Biochemist: The target is the cell division protein SepF: MAMKDIMGKFKSGDEYVEIDMEEEKGDKRLLVEVERLDNYADSDRLQRKVREGSILLVKIKELKAKDMEELKRAVEKLRKTCLAINGDIAGMGEDWLIMTPPSAKVHREEQSN

The starting antibody Fv, numbered sequentially along each chain, is: VH: QVQLVQSGAEVKKPGASVKVSCKASGYDFTLNNYHWVRQAPGQGLEWIGKIFPFNLEKHFNQKFEDRATLTVDRSTSTVYMELSSLRSEDTAVYYCAKSDFIGMDYWGQGTTVTVSS VL: DIQMTQSPSSLSASVGDRVTITCRTSGNVGNLLAWYQQKPGKAPKLLIYNVKYLMDAVPSRFSGSGSGTDYTLTISSLQPEDFATYYCQHRDSESVTFGGGTKVEIK

Structure prediction before any mutation:
């Protein structure tokens, strides 16, 4: 199955199932959230989510076409956040970013070991 | 440093197939798209298609969709382009190129494919 | 489908000349317009992305401009190493189109 089909079906992080009567502290699984960066202000939400421990798949296609300078400013802000929390950030194809909290890392040959 | 090294020159007869390899050196192989672009003698650049090794998503120039096949080998960081049913007009230099959200920033050295009877 | 028409197809110029190359598109390509330089026997090299942003190490004598359907690559003072063929390019998520090229030759 092509990743385009899978990623195109993801929504923002608002789609997860509510934890019944149990505390959220008992769920230790990492969240993977599909997000958008459509303007500079979206970077505030993305910073918050990665600080809270989510892996983010961030669509940049529309902002890239609209305003490359704004995209560069936003990505630099996000890069600084990811570095500051010892997380990671990388481009993913031509239209996406991946951002990770400190508990995860983008695999690279020189850093994978 | 990203580097793309392509396989050597090929001489083929009409009707045959050719498979050109493009080995990426460095990291982030699966996080980049790889394009194939050809250039016939004295002509401009012609895009063939692209593949994203992360999820194997492919897109083709409609002209080549029926004859071109793009594959990857993640273990060797290598992209392959196979063109079938070769004709003399397929004689060209075939380039691979790596791309991200900026553009096609790294290119292979090119592979000359000559189709003659 | 976007068609890309470069003009002129070739030009002759002297070192120090200001050179202007145009790329006209059949529809609005927005800011997804790039310029490549190719010297004989070599692979193309990305010069400018998103209309006007220079790649690292590209001399400041190169500039890009334009919007909608009309785009321009300018070399403000041509140098010997700038004699090459230049291609505009549009790409989206699913396709890539190159212009026909403009060959810049020494006068």
């Amino acid at each position: 199955m092509a990743m385009k089909d899978i990623m195109g079906k993801f929504k923002s992080g608002d789609e997860y199932v509510e934890i019944d009567m149990e505390e959220e502290k008992g769920d230790k699984r990492l969240l993977v959230e599909v997000e958008r960066l459509d303007n500079y202000a979206d970077s505030d939400r993305l910073q918050r989510k990665v600080r809270e421990g989510s892996i983010l798949l961030v669509k940049i296609k529309e902002l890239k076409a609209k305003d490359m300078e704004e995209l560069k400013r936003a990505v630099e802000k996000l890069r600084k956040t990811c570095l500051a929390i010892n997380g990671d950030i990388a481009g993913m194809g031509e239209d996406w970013l991946i951002m990770t909290p400190p508990s995860a890392k983008v695999h690279r040959e020189e850093q994978s070991n | 440093q990203v580097q793309l090294v392509q396989s050597g020159a090929e001489v083929k007869k009409p009707g045959a197939s050719v498979k050109v390899s493009c080995k990426a050196s460095g990291y982030d192989f699966t996080l980049n798209n790889y394009h194939w672009v050809r250039q016939a003698p004295g002509q401009g650049l012609e895009w063939i298609g692209k593949i994203f090794p992360f999820n194997l998503e492919k897109h083709f120039n409609q002209k080549f969709e029926d004859r071109a096949t793009l594959t990857v080998d993640r273990s060797t960081s290598t992209v392959y382009m196979e063109l079938s049913s070769l004709r003399s007009e397929d004689t060209a230099v075939y380039y691979c190129a790596k791309s991200d959200f900026i553009g096609m920033d790294y290119w292979g050295q090119g592979t000359t494919v000559t189709v003659s009877s | 489908d976007i068609q890309m028409t470069q003009s002129p197809s070739s030009l002759s110029a002297s070192v120090g000349d200001r050179v202007t190359i145009t790329c006209r598109t059949s529809g609005n390509v927005g800011n997804l317009l790039a310029w490549y330089q190719q010297k004989p026997g070599k692979a193309p090299k990305l010069l400018i992305y998103n209309v006007k942003y220079l790649m690292d190490a590209v001399p400041s004598r190169f500039s890009g401009s334009g919007s909608g359907t009309d785009y321009t690559l300018t070399i403000s003072s041509l140098q010997p190493e700038d004699f090459a063929t230049y291609y505009c390019q549009h790409r989206d998520s699913e396709s890539v189109t190159f212009g026909g090229g403009t060959k810049v030759e020494i006068k």

Structural biologist: All the structures and binding effects here are computed, not measured.

Biochemist: What does heavy-chain N33T do?

Structural biologist: Predicted affinity rises, and the replacement is carried forward. In CDR-H1, Asn33 and Thr33 both rest against target Glu94. The compact, branched threonine may fit more snugly, though no new contact explains the gain.

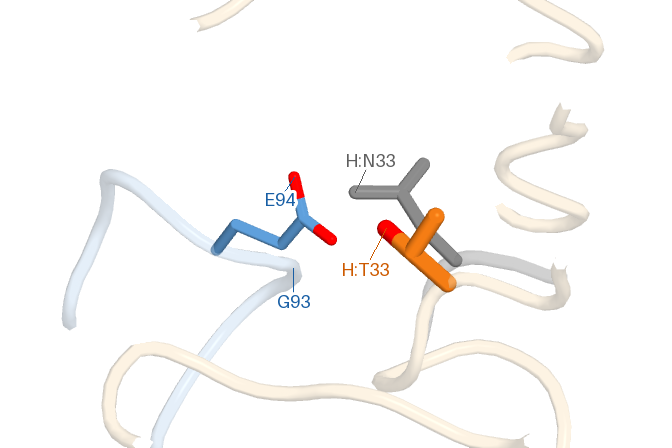
Heavy-chain N33T beside target Gly93 and Glu94, with the old side chain gray, the new one orange and target residues blue. These views use one predicted model apiece and draw its polar contacts as dashes; the text follows the consensus of the predictions, so the two can differ.

Biochemist: And light-chain L32F, in CDR-L1?

Structural biologist: It ranks far worse than the best design so far. Leu32 lies against target Lys64 and Ala65, while phenylalanine keeps only Ala65. A rigid ring probably fits this helix poorly.

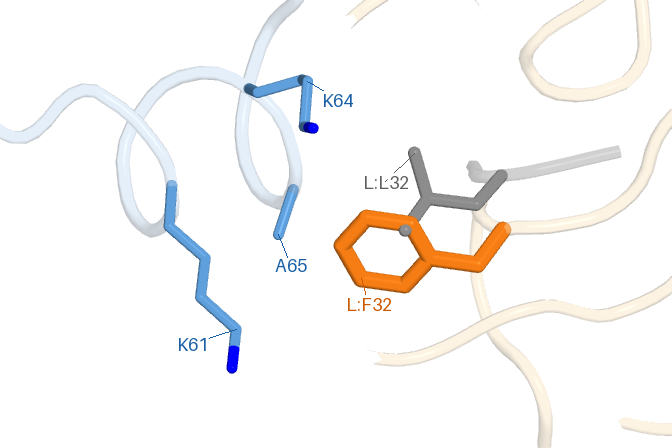
Light-chain L32F with target Lys61, Lys64 and Ala65.

Biochemist: How does heavy-chain D100E fare in CDR-H3?

Structural biologist: It brings a large predicted loss. Asp100 only grazes target Gly93 and Glu94. Glutamate also brushes Gly91, and light-chain Tyr53 picks up target Glu69. The charge is unchanged, so the extra length may be the problem.

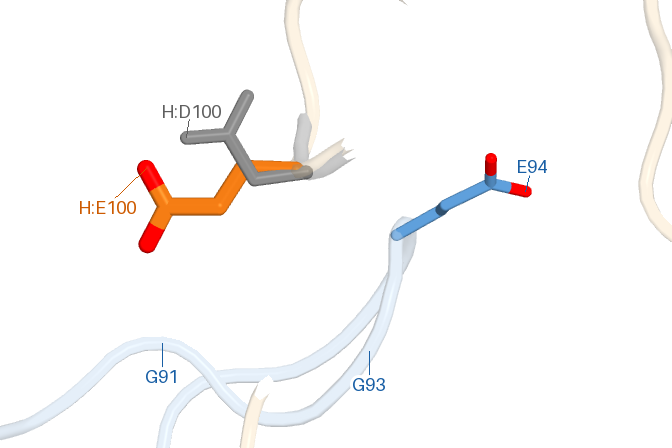
Heavy-chain D100E with target Gly91, Gly93 and Glu94.

Biochemist: What about heavy-chain D100Y?

Structural biologist: Predicted affinity falls sharply. The complex cannot be modelled reliably, so tyrosine's contacts are unknown. There may be little room where aspartate skims the target loop.

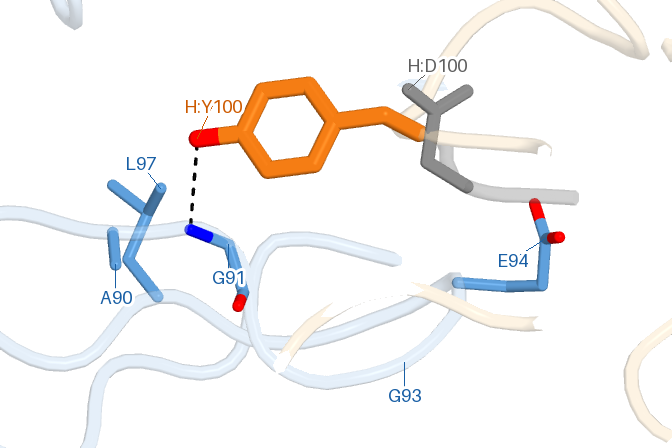
Heavy-chain D100Y near target Gly91, Gly93, Glu94 and Leu97.

Biochemist: Suppose the candidate is heavy-chain F101P + light-chain N31K.

Structural biologist: It ranks worse. Phe101 in CDR-H3 lies against target Ile60, Met68 and Leu71. Proline keeps only Ile60 of these, adding Glu94 and a backbone hydrogen bond to Lys64. In CDR-L1, Asn31 hydrogen-bonds to the backbone of target Ala65 and Lys66, whereas lysine merely brushes Ala65. Either replacement could be responsible.

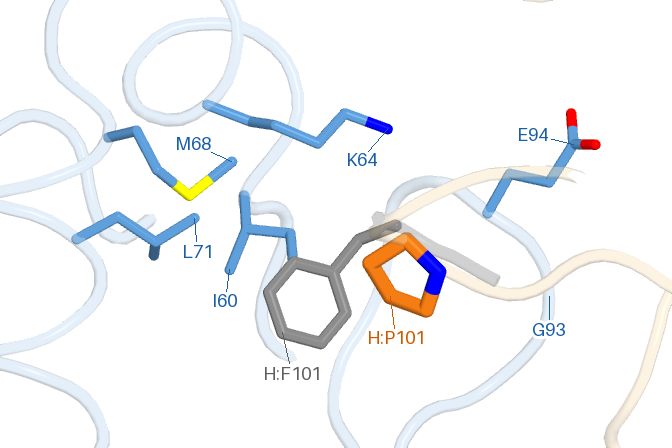
Heavy-chain F101P with target Ile60, Lys64, Met68, Leu71 and Glu94.

Biochemist: And light-chain N31R + L32Y?

Structural biologist: The pair is predicted to impair binding severely, and no dependable pose emerges. Larger side chains may disrupt Asn31's hydrogen bonds and Leu32's packing on the target helix, but their effects cannot be separated.

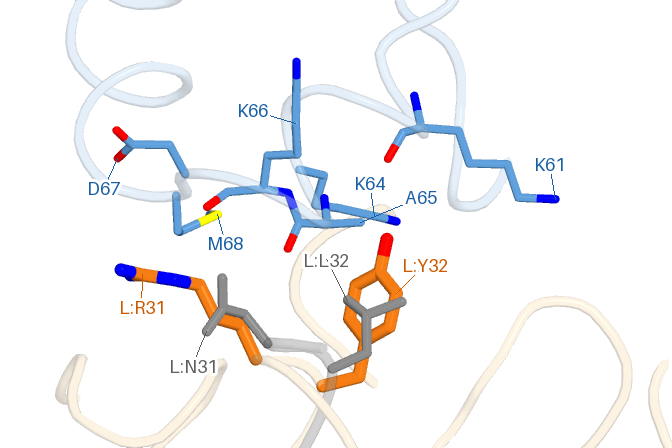
Light-chain N31R + L32Y near target Lys64, Ala65 and Lys66.

Biochemist: What happens with heavy-chain S99Y?

Structural biologist: Predicted affinity falls. Ser99 in CDR-H3 hydrogen-bonds to target Glu94, while tyrosine only leans on it, probably too long to place its hydroxyl there. Heavy-chain Phe101 also loses target Leu71. New contacts, from light-chain Tyr53 to target Glu69 and light-chain Arg91 to target Asp95, do not compensate.

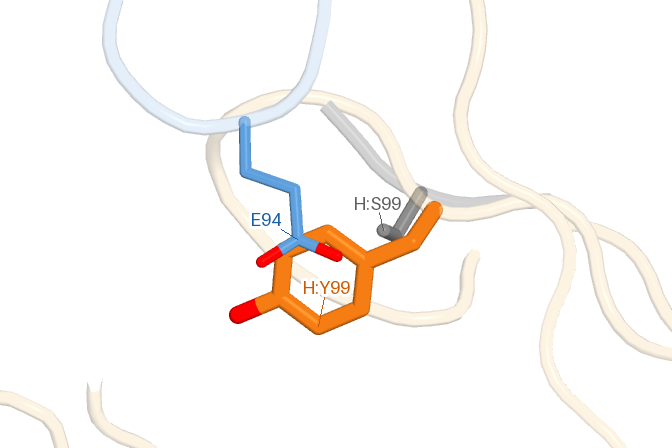
Heavy-chain S99Y with target Glu94.

Biochemist: How about heavy-chain D100S?

Structural biologist: That is a predicted loss, milder than with glutamate or tyrosine. Serine grazes target Gly93 and Glu94 as aspartate does, and heavy-chain Leu31 gains target Val106. Since a smaller residue also loses, bulk cannot be the whole explanation. Aspartate may help shape CDR-H3.

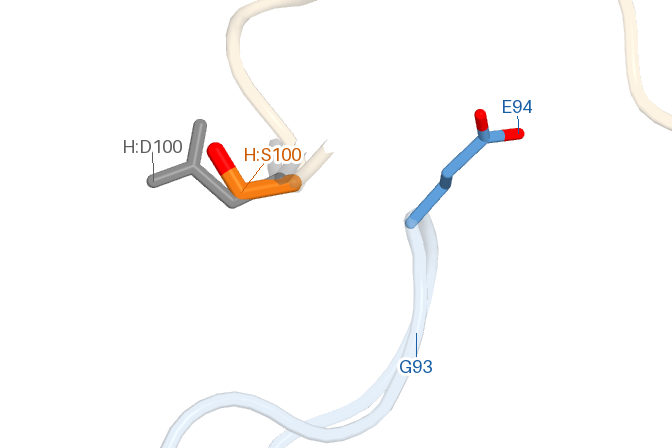
Heavy-chain D100S with target Gly93 and Glu94.

Biochemist: What does light-chain N31Y give?

Structural biologist: A steep fall in predicted affinity. Tyrosine rests on target Lys66 but gives up asparagine's hydrogen bonds to the Ala65 and Lys66 backbone. Packing alone seems a poor substitute here.

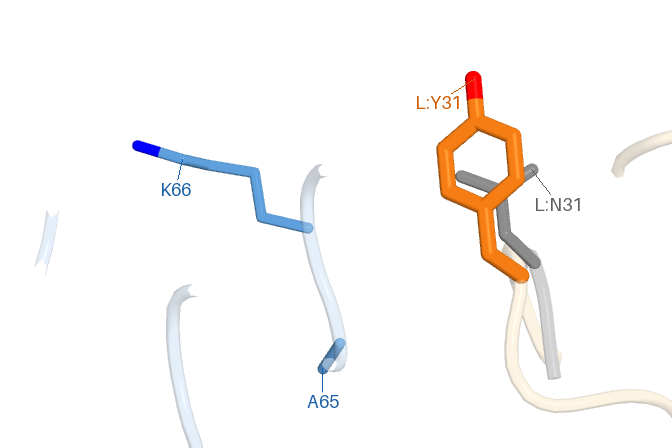
Light-chain N31Y with target Ala65 and Lys66.

Biochemist: And heavy-chain F29D + T30V, in CDR-H1?

Structural biologist: This candidate ranks far worse, with no trustworthy pose. Both original residues only skim target Glu109, so direct contacts explain little. Phenylalanine here commonly supports an antibody's own loop, which a charge could upset, but neither replacement is tested alone.

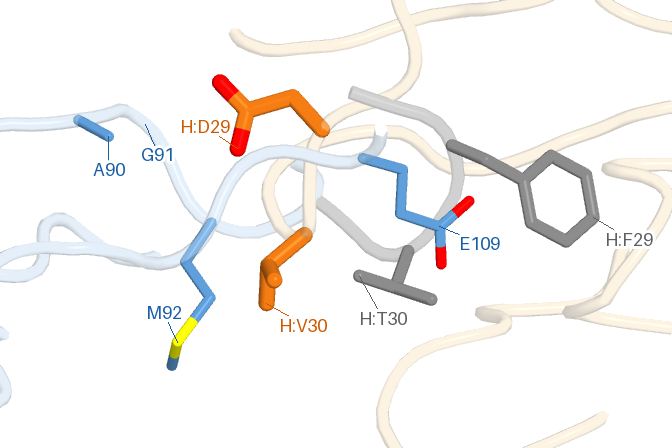
Heavy-chain F29D + T30V, laid onto the earlier design's pose, near target Gly91, Met92 and Glu109.

Biochemist: What about heavy-chain Y27H, in the same loop?

Structural biologist: Predicted affinity is essentially unchanged, so Tyr27 stays. It only brushes target Gln111, and histidine makes no lasting contact, though heavy-chain Leu31 gains target Val106. Little seems to depend on this side chain.

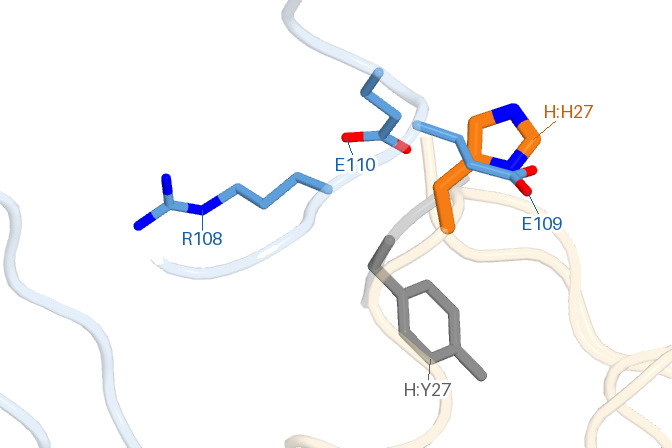
Heavy-chain Y27H near target Arg108, Glu109 and Glu110, with the old binder laid onto the new pose.

Biochemist: How does heavy-chain N55R do in CDR-H2?

Structural biologist: It ranks worse. Neither asparagine nor arginine touches the target consistently, so the contacts leave this unexplained.

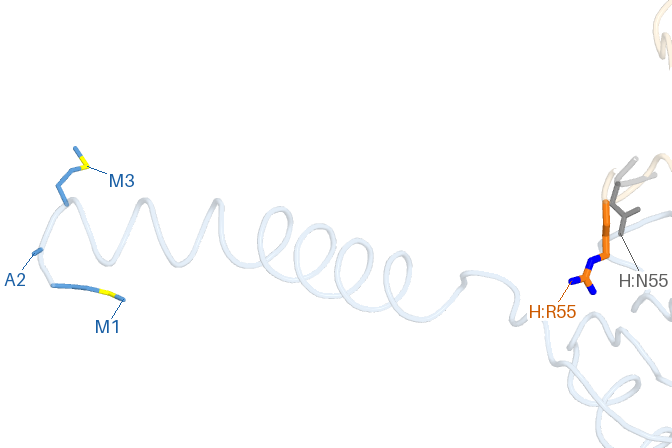
Heavy-chain N55R with target Met1, Ala2 and Met3.

Biochemist: And light-chain Y53E, in CDR-L2?

Structural biologist: The predicted loss is large. Tyr53 covers target Met68. Glutamate trades that for a salt bridge with Lys72, but also presses against the like-charged Glu69. Light-chain Asn50 loses its hydrogen bond to the target Lys64 backbone too. The salt bridge apparently cannot repay those costs.

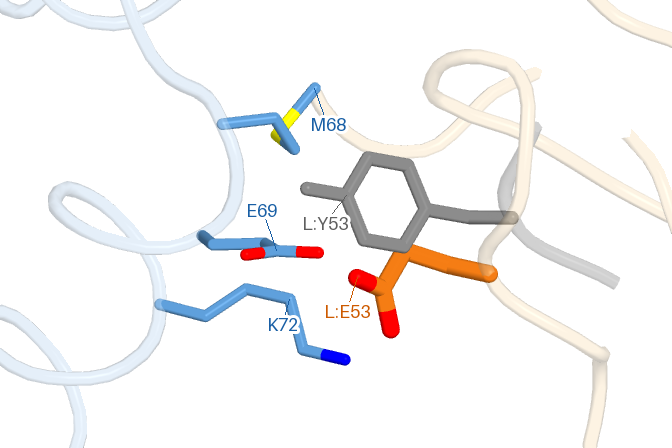
Light-chain Y53E with target Met68, Glu69 and Lys72.

Biochemist: What happens with light-chain N50D, in that same loop?

Structural biologist: Predicted affinity falls heavily, and the pose is too uncertain to read. Asn50 touches target Met68 and hydrogen-bonds to the Lys64 backbone. Aspartate has a similar shape but cannot donate a side-chain hydrogen bond, which may be why.

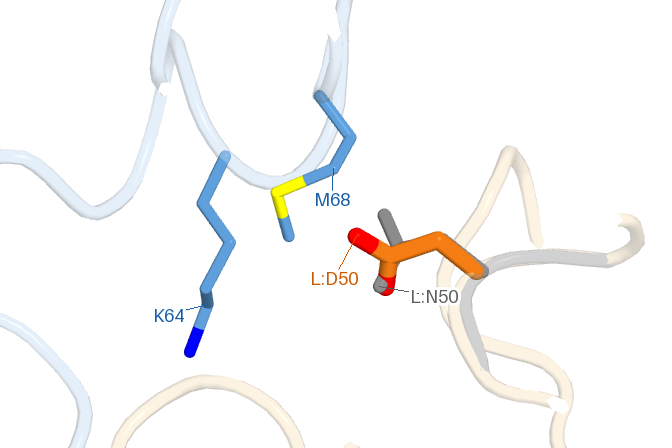
Light-chain N50D, laid onto the earlier design's pose, with target Lys64 and Met68.

Biochemist: Take heavy-chain N55V + light-chain R91K.

Structural biologist: It ranks about level and is not kept. Val55, like asparagine, has no stable target contact. In CDR-L3, Lys91 preserves arginine's salt bridge with target Glu94, also packs against it, and remains near the like-charged Lys64. Either positive residue may serve, although the paired replacements could offset each other.

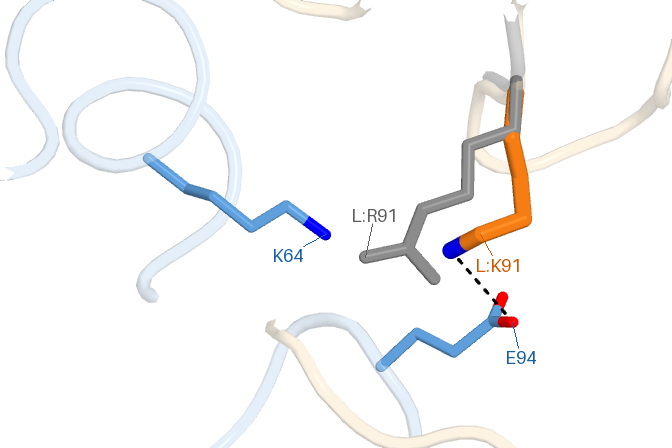
Light-chain R91K with target Lys64 and Glu94.

Biochemist: What does heavy-chain F101I do?

Structural biologist: It is predicted to improve binding and joins N33T in the best design so far. Isoleucine keeps target Ile60, gives up Met68 and Leu71, and gains packing and a backbone hydrogen bond with Lys64. A branched hydrophobic side chain may seat the loop better. The proline candidate has that hydrogen bond too, so the bond alone guarantees nothing.

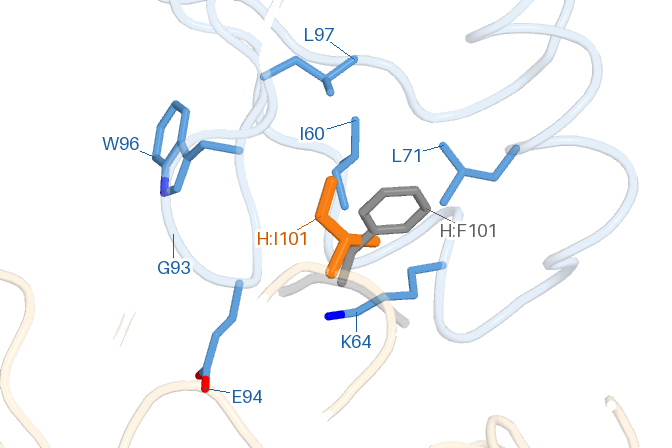
Heavy-chain F101I with target Ile60, Lys64, Leu71, Glu94 and Leu97.

Biochemist: And light-chain N31E + S93T?

Structural biologist: Together they give a predicted gain, and both are kept. Asn31 at this stage hydrogen-bonds to the target Ala65 backbone. Glu31 bonds to it through its own backbone, lies along Lys66 and Asp67 despite the latter's like charge, and hydrogen-bonds to the Met68 backbone. It may be capping the start of a helical stretch. In CDR-L3, Thr93 keeps serine's hydrogen bond to target Lys61 and adds Asp95. Heavy-chain Asp28 also gains a bond to the target Glu109 backbone. Neither replacement can take sole credit.

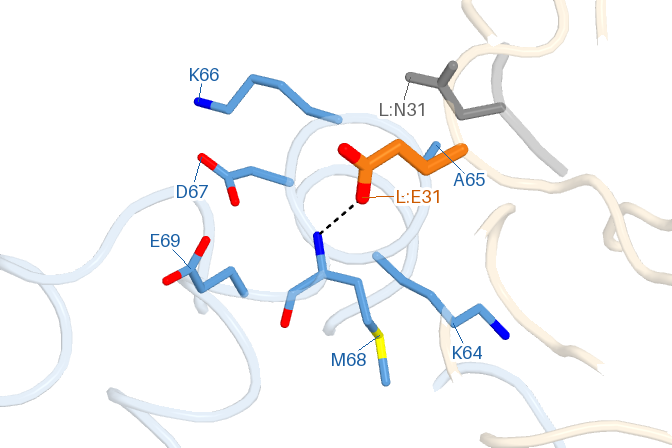
Light-chain N31E with target Ala65, Lys66, Asp67 and Met68.

Biochemist: What about light-chain E31S from there?

Structural biologist: Predicted affinity falls, so Glu31 stays. Serine hydrogen-bonds to the backbone of target Lys64 and Ala65 but misses Lys66, Asp67 and Met68. Heavy-chain Asp28 loses its bond to target Glu109, and heavy-chain Ile101 its packing on target Glu94. Glutamate's reach seems to outweigh the nearby like charge.

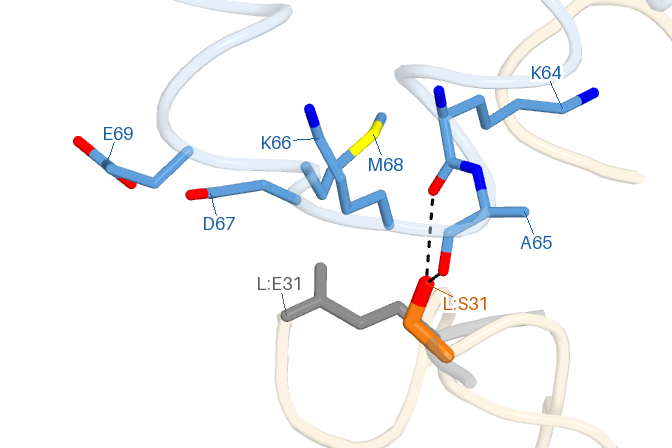
Light-chain E31S with target Lys64, Ala65, Lys66, Asp67 and Met68.

Biochemist: Which design is best overall?

Structural biologist: The one with heavy-chain N33T + F101I and light-chain N31E + S93T. It ranks far better than the start, and its interface is predicted with confidence. Its sequence is: VH: QVQLVQSGAEVKKPGASVKVSCKASGYDFTLNTYHWVRQAPGQGLEWIGKIFPFNLEKHFNQKFEDRATLTVDRSTSTVYMELSSLRSEDTAVYYCAKSDIIGMDYWGQGTTVTVSS VL: DIQMTQSPSSLSASVGDRVTITCRTSGNVGELLAWYQQKPGKAPKLLIYNVKYLMDAVPSRFSGSGSGTDYTLTISSLQPEDFATYYCQHRDTESVTFGGGTKVEIK

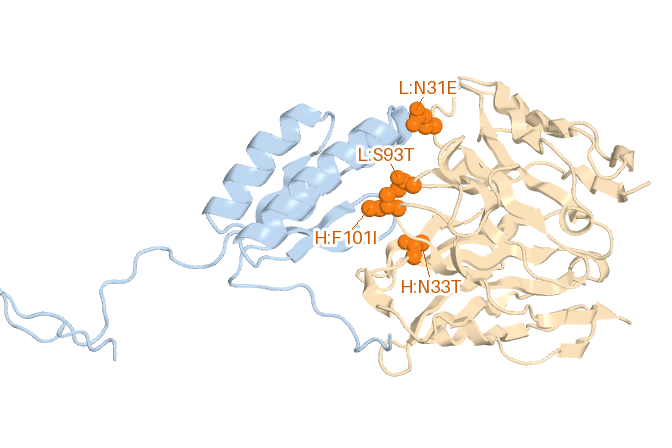
The final complex, with the target pale blue, the binder pale orange and the side chains that differ from the start as orange spheres.

Biochemist: So what does SepF want from a binder?

Structural biologist: The predictions favor surrounding target Glu94 with complementary partners: hydrogen bonds from heavy-chain His35 and Ser99, salt bridges from heavy-chain Lys50 and light-chain Arg91, and compact packing from heavy-chain Thr33. Heavy-chain Phe52 and Phe54 cover target Met92, though neither is varied. At heavy-chain 101, they favor a branched hydrophobic residue, which ends up against target Ile60, Glu94 and Leu97.

Along the target's helical face, the preferred light-chain residues are a far-reaching hydrogen-bond acceptor, Glu31, an aliphatic Leu32, a neutral donor, Asn50, and an aromatic Tyr53 over target Met68 and Lys72. Light-chain Thr93 offers a small hydroxyl to target Lys61 and Asp95.

The predictions argue against aromatic rings at light-chain 31 and 32 or heavy-chain 99, acids at light-chain 50 and 53, and arginine at heavy-chain 55. They also favor keeping heavy-chain Asp100 and the Phe29 and Thr30 pair, even though these make little contact with the target.